# Fitting a minibinder to an AraC family ligand-binding domain

A tryptophan on a β-strand marked out our site, with a stretch of hydrophobic side chains beyond it. The target was an AraC family ligand binding domain-containing protein from Streptomyces chrestomyceticus.

Its sequence: MTTADGWVRYWRDGDRPVEAMHAHFFDHVYPPHSHHSYSFAITDAGAQSFHCRGGTHTSGAGMVMAFNPAEVHDGWPAADLGYRYRIMHIGPSVVSDMISDATEGRTGALPLFPDTPY

Our starting point, an 86-residue minibinder: MKIVKMDDKAQEALKLLVLALALLAKQKKDDDDDEEFKEFIKAAKKLIYNFFYLITDPDDPDDDDDEKFRKLFEWAYRFRRRYFRR

This is the structural model for those sequences.
């Protein structure tokens, strides 16, 4: 979908709580919000700044953002061209199941991301 | 908006992505001289790109997916041993 503020492509899984978006925004500002899912994003071009856990951060090209479930965050452009990024929202049950499978049942504990971005 | 149903390849890629991200959560923040950490970050970023490629229209560039997944799996397996010991 093309908008005056850039473009957005959006996908979701038909069966499980997994969603994905690829977007470029020139001037878009996200108000403070949260999700029940984990959120993971990578910046393709430009930069996005955001508040999370009492700090202010900037994600530029080559960096990875991670937000835990229920973590309040926002976002605004931090470069002249705005920001282009890819983000996934992955439900906690999906994350737990996949970790349990990948560790052969040794742990299904949900990860806590102590920082963002990387 | 598209609604997709992930095939076996996309499900494996998502599992590898989740494993890579969980390993990222366990690493020390300021280990800038660790070549394995740098390779892990590169692999995690490539997994995100490849996942979008797998679940979107096939006209995106680079259809070398199987080799990319094999390398990412090798890196995730190596780092799994390092950080998920119990």
């Amino acid at each position: 979908m093309t908008t005056a503020d850039g473009w957005v492509r959006y996908w979701r899984d038909g069966d499980r709580p997994v969603e994905a978006m690829h977007a470029h925004f020139f001037d878009h500002v996200y108000p403070p919000h949260s999700h029940h899912s984990y959120s993971f994003a990578i910046t393709d071009a430009g930069a996005q700044s955001f508040h999370c856990r009492g700090g202010t951060h900037t994600s530029g090209a080559g960096m990875v953002m991670a937000f835990n479930p229920a973590e309040v965050h926002d976002g605004w452009p931090a470069a002249d061209l705005g920001y282009r990024y890819r983000i996934m929202h992955i439900g906690p049950s999906v994350v737990s199941d996949m970790i349990s499978d990948a560790t052969e049942g040794r742990t299904g504990a949900l990860p806590l991301f102590p920082d963002t971005p990387y | 908006m598209k609604i997709v149903k992930m095939d076996d390849k996309a499900q494996e890629a998502l599992k590898l992505l989740v494993l890579a991200l969980a390993l990222l959560a366990k690493q020390k923040k300021d280990d800038d001289d660790d070549e394995e950490f740098k390779e892990f970050i590169k692999a995690a970023k490539k997994l995100i790109y490849n996942f979008f490629y797998l679940i979107t229209d096939p006209d995106d560039p680079d259809d070398d997916d199987d080799e990319k997944f094999r390398k990412l799996f090798e890196w995730a397996y190596r780092f799994r041993r390092r950080y998920f010991r119990r």

Every structure and binding effect here was computed, and would need confirming at the bench. Each candidate carried substitutions in the best design so far, and residues are the binder's unless I assign them to the target.

## Leucine 14 to isoleucine, isoleucine 55 to phenylalanine

This candidate was predicted to bind far less strongly, with no reliable pose. Leu14 had rested against target Val18 and Met98, while Ile55 grazed target Trp11 and Ala20. New branching or extra bulk may have spoiled the fit.

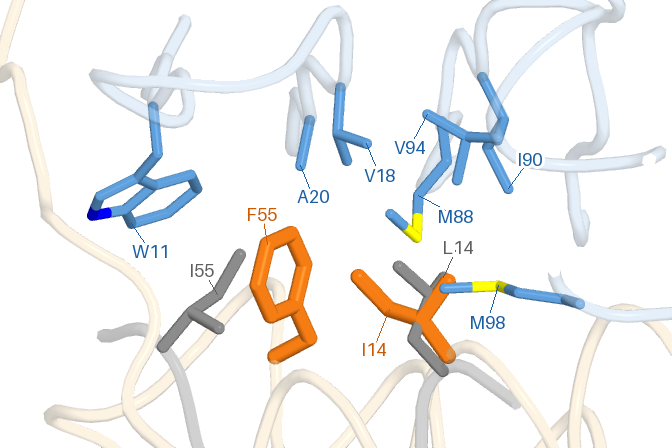
Leucine 14 to isoleucine and isoleucine 55 to phenylalanine, old side chains gray and new orange, with target residues including Trp11 and Met98 in blue. Dashes in these pictures mark polar contacts in a single prediction; only those that persist from model to model count as bonds in the text.

## Leucine 21 to glutamate, alanine 25 to tyrosine, arginine 86 to leucine

These substitutions severely compromised predicted affinity, leaving no credible complex. In the first helix, Leu21 had met target Phe40 and Phe113, and Ala25 the latter; our Arg86 had no steady partner. That aromatic patch plausibly resisted charge or crowding.

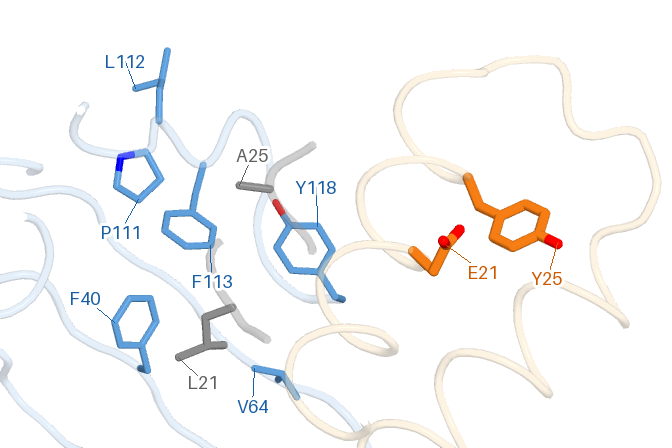
Leucine 21 to glutamate and alanine 25 to tyrosine, overlaid on the earlier pose, by target Phe40 and Phe113.

## Lysine 2 to glycine, valine 4 to glutamine

Between this candidate and the start, the predicted better binder was neither, so the start stayed. Backbone hydrogen bonds to target Tyr10 and Arg12 survived, and Gln4 met target Trp11 as position 2 let go. Main-chain pairing perhaps explained the tolerance.

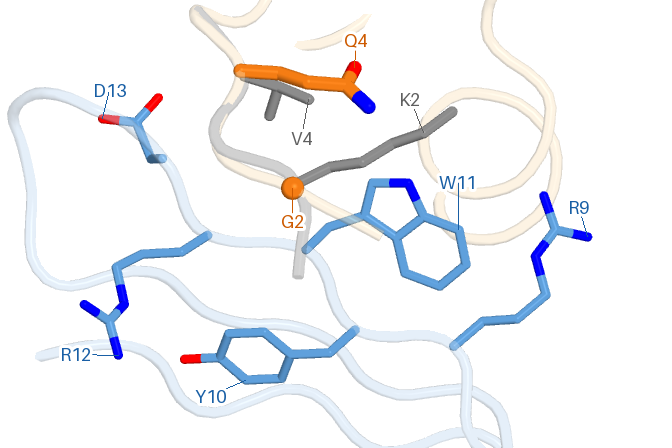
Lysine 2 to glycine and valine 4 to glutamine, along target Tyr10, Trp11 and Arg12.

## Methionine 6 to tryptophan, leucine 24 to glutamate, phenylalanine 51 to isoleucine

Computed affinity afterwards was sharply reduced, and the pose uncertain. The old residues had touched target Asp13, Tyr118 and Met88, respectively. Lost hydrophobic packing was a possible cause, though no substitution was isolated.

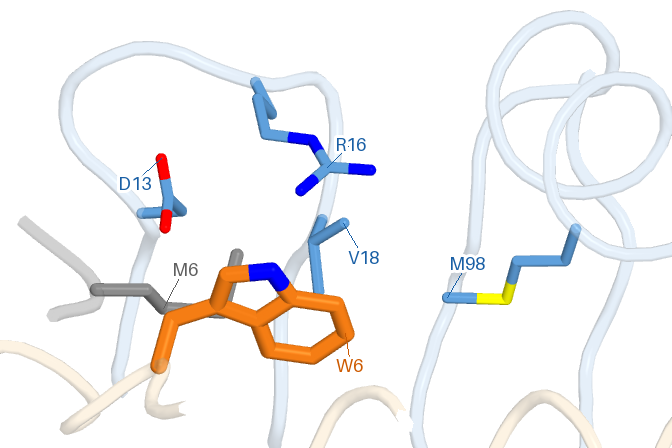
Methionine 6 to tryptophan, near target Asp13 and Arg16.

## Valine 4 to isoleucine, tyrosine 49 to glutamate

This candidate was expected to bind more strongly, and both substitutions were carried forward. Ile4 lay against target Trp11, Arg12 and Asp13, keeping the backbone bond to Arg12. In the second helix, Glu49 retained contact with target Ile42 and added a salt bridge to target Arg86. Either could have helped, as could a shift in pose that brought Phe37 and Ile41 onto target Tyr118.

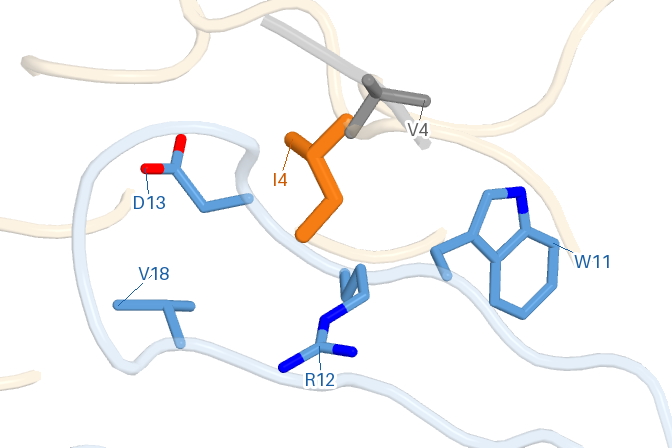
Valine 4 to isoleucine, beside target Trp11, Arg12 and Asp13.

## Alanine 22 to proline, aspartate 63 to glutamate

Introduced together, these gave a much poorer modelled affinity and no dependable pose. Ala22 had sat against target Ile99 and Pro111, whereas Asp63 lacked a steady contact. Proline, having no amide hydrogen, may have disrupted the first helix.

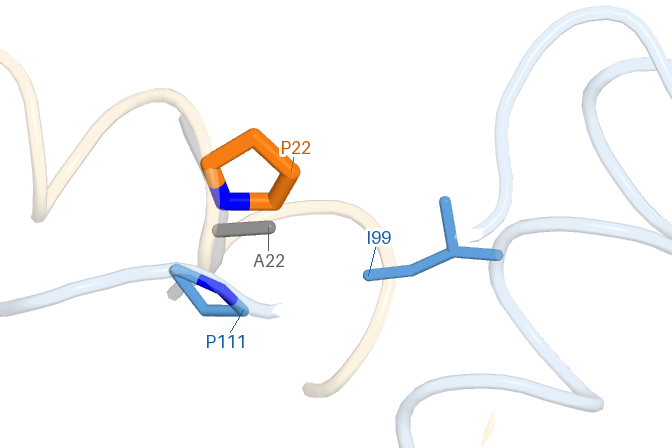
Alanine 22 to proline, by target Ile99 and Pro111.

## Phenylalanine 51 to glutamate, phenylalanine 52 to tyrosine

Against this candidate, the best design so far was the better predicted binder by a wide margin. Both phenylalanines had covered target Met88, and no convincing complex remained. Burying a carboxylate there seemed the likelier problem.

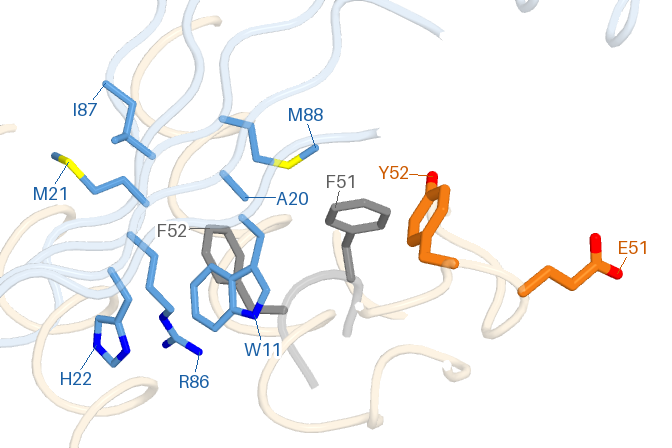
Phenylalanine 51 to glutamate and phenylalanine 52 to tyrosine, overlaid on the earlier pose, near target Trp11 and Met88.

## Lysine 45 to arginine, phenylalanine 52 to tyrosine, phenylalanine 69 to asparagine

Predicted affinity after these substitutions improved, and all three were kept. Tyr52 preserved most of the ring's packing and added hydrogen bonds to the backbone of target Met21 and Ile87, presumably through its hydroxyl. Arg45 moved a hydrogen bond from the backbone of target Gly62 to that of Thr43 and paired with target Asp44, despite nearing the like-charged target Arg86. Asn69 only brushed target Trp7.

Credit could not be divided, but tyrosine was evidently tolerated, pointing to Glu51 in the previous candidate's loss.

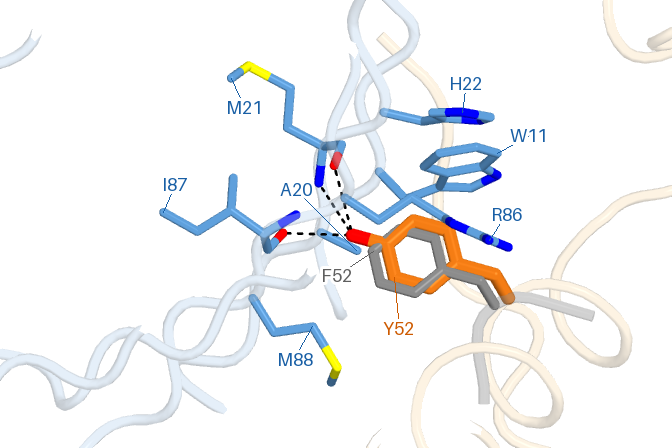
Phenylalanine 52 to tyrosine, among target Trp11, Met21, Ile87 and Met88.

## Isoleucine 48 to glutamate, phenylalanine 79 to histidine

This candidate was computed to bind much less strongly and could not be placed reliably. Ile48 had leaned on target Ile42, while Phe79 had no lasting contact. Charge against a hydrophobic surface was again my suspect.

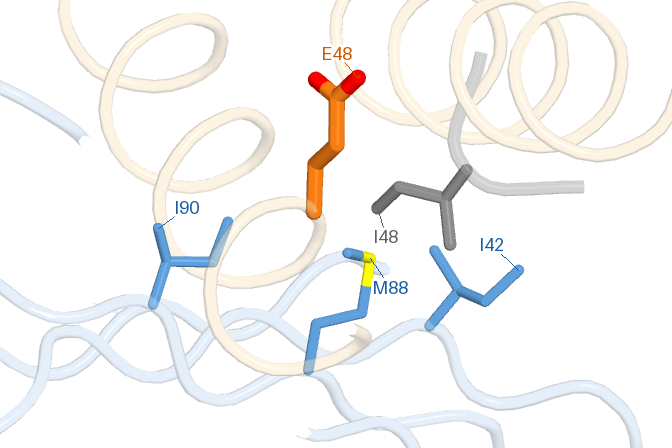
Isoleucine 48 to glutamate, overlaid on the earlier pose, near target Ile42 and Met88.

## Lysine 68 to arginine, phenylalanine 79 to leucine, arginine 80 to lysine

These substitutions roughly conserved predicted affinity and were not retained. Lys68 had lain against the like-charged target Arg9, and none of the replacements held a steady contact. These third-helix positions seemed to contribute little.

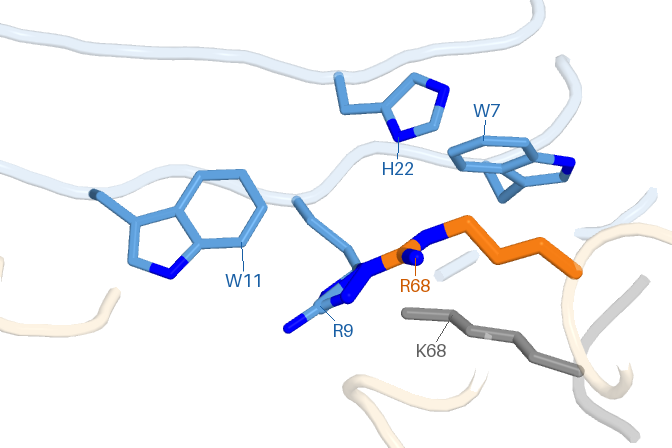
Lysine 68 to arginine, with the old binder overlaid on the new pose, near target Trp7 and Arg9.

## Methionine 6 to arginine, alanine 25 to valine

Of the two designs, predictions heavily favored the best so far; the candidate found no trustworthy pose. Met6 had skimmed target Asp13 and Arg16, and Ala25 had touched target Phe113. Charge repulsion at the first position or crowding at the second could have been responsible.

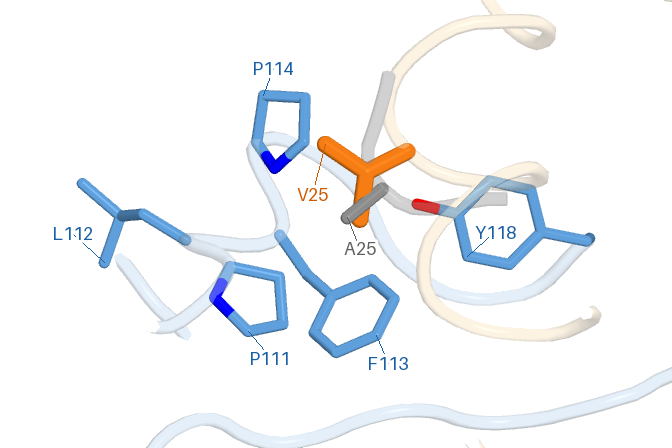
Alanine 25 to valine, beside target Pro111 and Phe113.

## Leucine 19 to tyrosine, alanine 25 to leucine, tryptophan 75 to tyrosine

Modelled affinity here fell steeply. Tyr19 exchanged target Ile99 for Thr103, Leu25 spread across target Pro111, Leu112 and Phe113, and position 75 stayed unengaged. The contacts did not explain the loss, though enlarging Ala25 had again accompanied one.

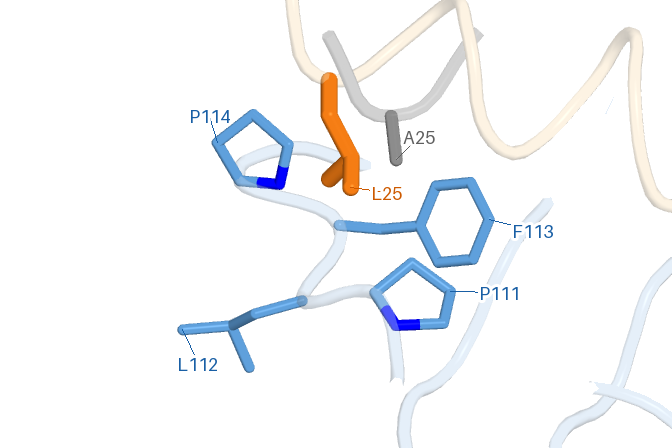
Alanine 25 to leucine, by target Pro111, Leu112 and Phe113.

## Lysine 68 to histidine, phenylalanine 84 to threonine

This candidate was predicted to bind about as strongly, and was set aside. His68 gave up the contact with target Arg9, and position 84 had no steady partner either way. Separating those positive charges apparently bought little.

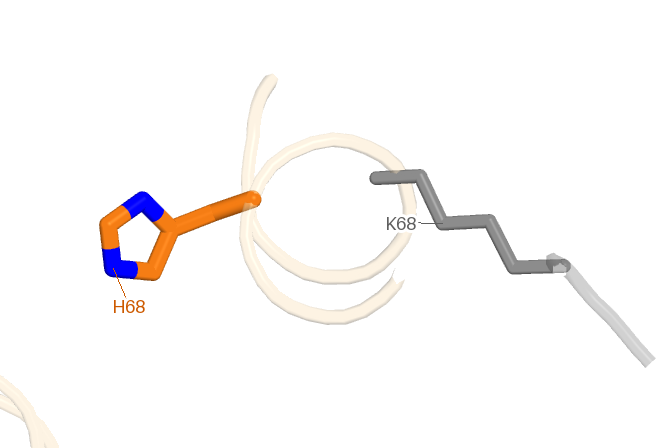
Lysine 68 to histidine, with the old binder overlaid on the new pose and no target residue near enough to draw.

## Isoleucine 4 to leucine, arginine 45 to valine, isoleucine 55 to leucine

Introduced into the binder, these compromised expected affinity. Both leucines preserved their predecessors' contacts, including target Trp11. Val45 kept only target Ile42, losing the polar links to target Thr43 and Asp44, which suggested that arginine's reach mattered.

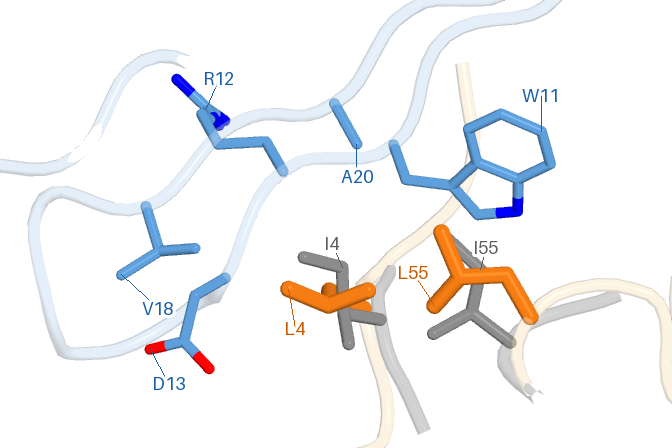
Isoleucine 4 to leucine and isoleucine 55 to leucine, around target Trp11.

## Leucine 14 to isoleucine, alanine 22 to isoleucine

The better predicted binder was, by a long way, the best design so far. Leu14 had contacted target Val18 and Met98, and Ala22 target Pro111; the candidate's placement was unresolved. β-branched side chains may have suited this closely packed helix poorly.

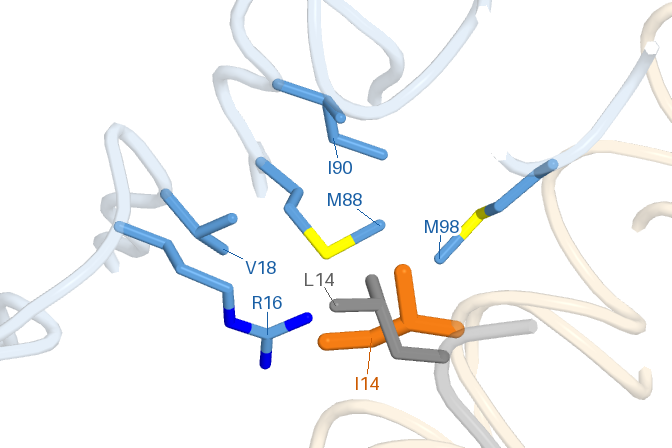
Leucine 14 to isoleucine, near target Val18 and Met98.

## Aspartate 32 to lysine, threonine 56 to glutamate

Computed affinity after this pair improved, and both were carried forward. Where Asp32 had lacked a steady partner, Lys32 reached from its loop to form a salt bridge with target Asp115, bond to the backbone of target Pro117 and lie against target Tyr118. Glu56 met target Trp11 more fully than threonine had. These gains apparently outweighed the loss of Arg45's salt bridge.

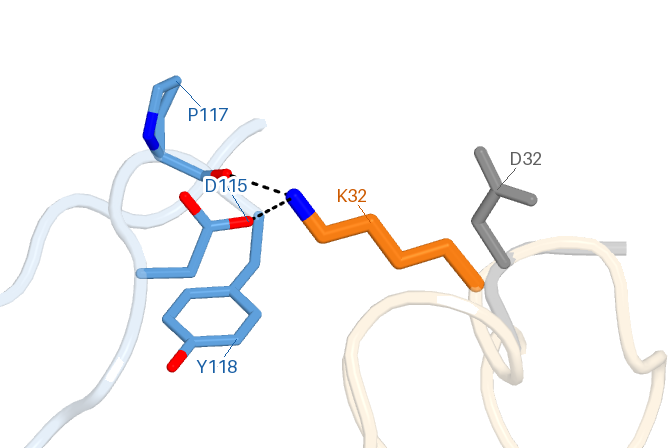
Aspartate 32 to lysine, with target Asp115, Pro117 and Tyr118.

## Methionine 1 to valine, leucine 21 to alanine

This candidate was expected to bind less strongly. Val1 still touched target Tyr10 and Arg12, and Ala21 still touched target Phe40, but a methyl group probably filled that hydrophobic space less well.

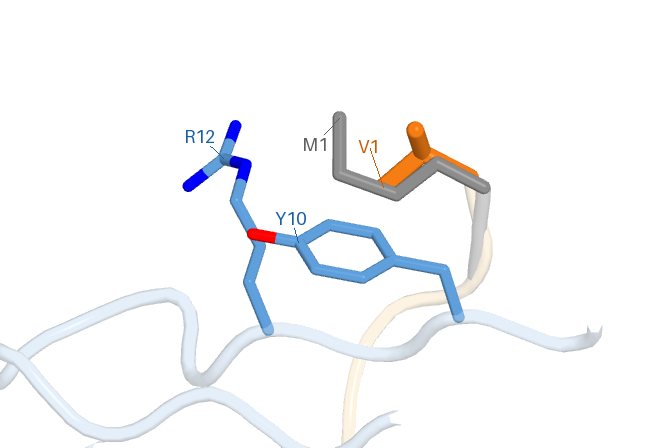
Methionine 1 to valine, beside target Tyr10 and Arg12.

## Isoleucine 3 to glutamate, isoleucine 41 to leucine

Together these lowered predicted affinity. Position 3 remained marginal, while Leu41 kept target Tyr118 and added target Val64. The pose shifted, and Lys32 lost its hydrogen bond to target Pro117, which may have contributed.

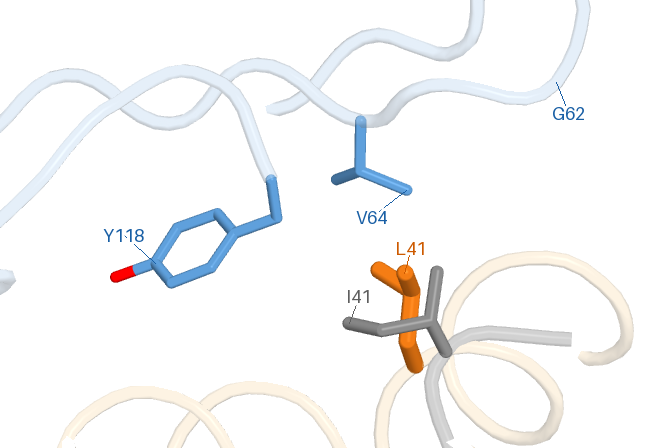
Isoleucine 41 to leucine, near target Val64 and Tyr118.

## Isoleucine 4 to methionine, methionine 6 to phenylalanine

Of the two, the best design so far was again the better modelled binder. Met4 gained a backbone bond to target Gly14 but lost packing against target Arg12 and Asp13, while Phe6 added target Val18. Isoleucine perhaps fitted that stretch more snugly.

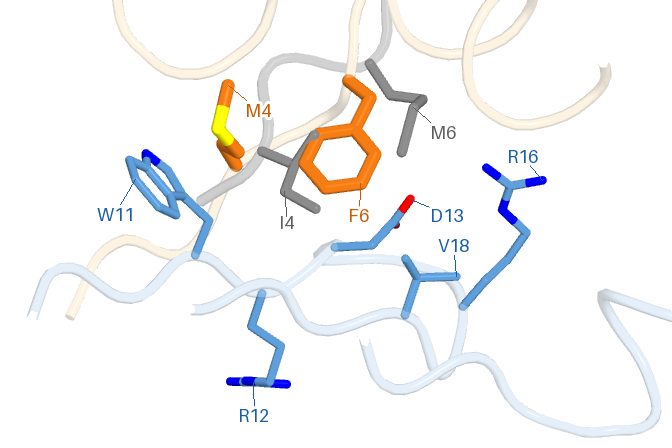
Isoleucine 4 to methionine and methionine 6 to phenylalanine, near target Trp11, Asp13 and Val18.

## The substitutions carried forward

The overall best, predicted to bind far more strongly than the start, combined valine 4 to isoleucine, aspartate 32 to lysine, lysine 45 to arginine, tyrosine 49 to glutamate, phenylalanine 52 to tyrosine, threonine 56 to glutamate and phenylalanine 69 to asparagine.

Its sequence: MKIIKMDDKAQEALKLLVLALALLAKQKKDDKDDEEFKEFIKAARKLIENFYYLIEDPDDPDDDDDEKNRKLFEWAYRFRRRYFRR

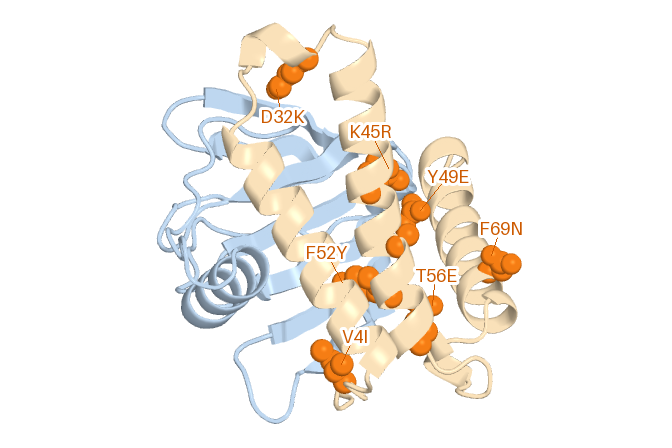
The final complex, target pale blue and binder pale orange, with side chains changed from the start as orange spheres.

So what did this target want? The predictions favored an N-terminal segment pairing with the target's strand, with Ile4 against target Trp11. They favored a hydrophobic center built from Leu14, Leu21, Ile48 and Phe51, small alanines at 22 and 25, and a tyrosine at 52 that both packed and hydrogen-bonded. Around that center, they favored long, charged side chains with partners: Lys32 for target Asp115, Arg45 for the backbone of target Thr43, and Glu49 for target Arg86.

Because substitutions came in groups, each preference remained an inference. With that caution, the predictions argued against glutamate at 21, 24, 48 or 51, proline or β-branching at 22, isoleucine at 14, extra bulk at 25, and shorter side chains at 21 or 45.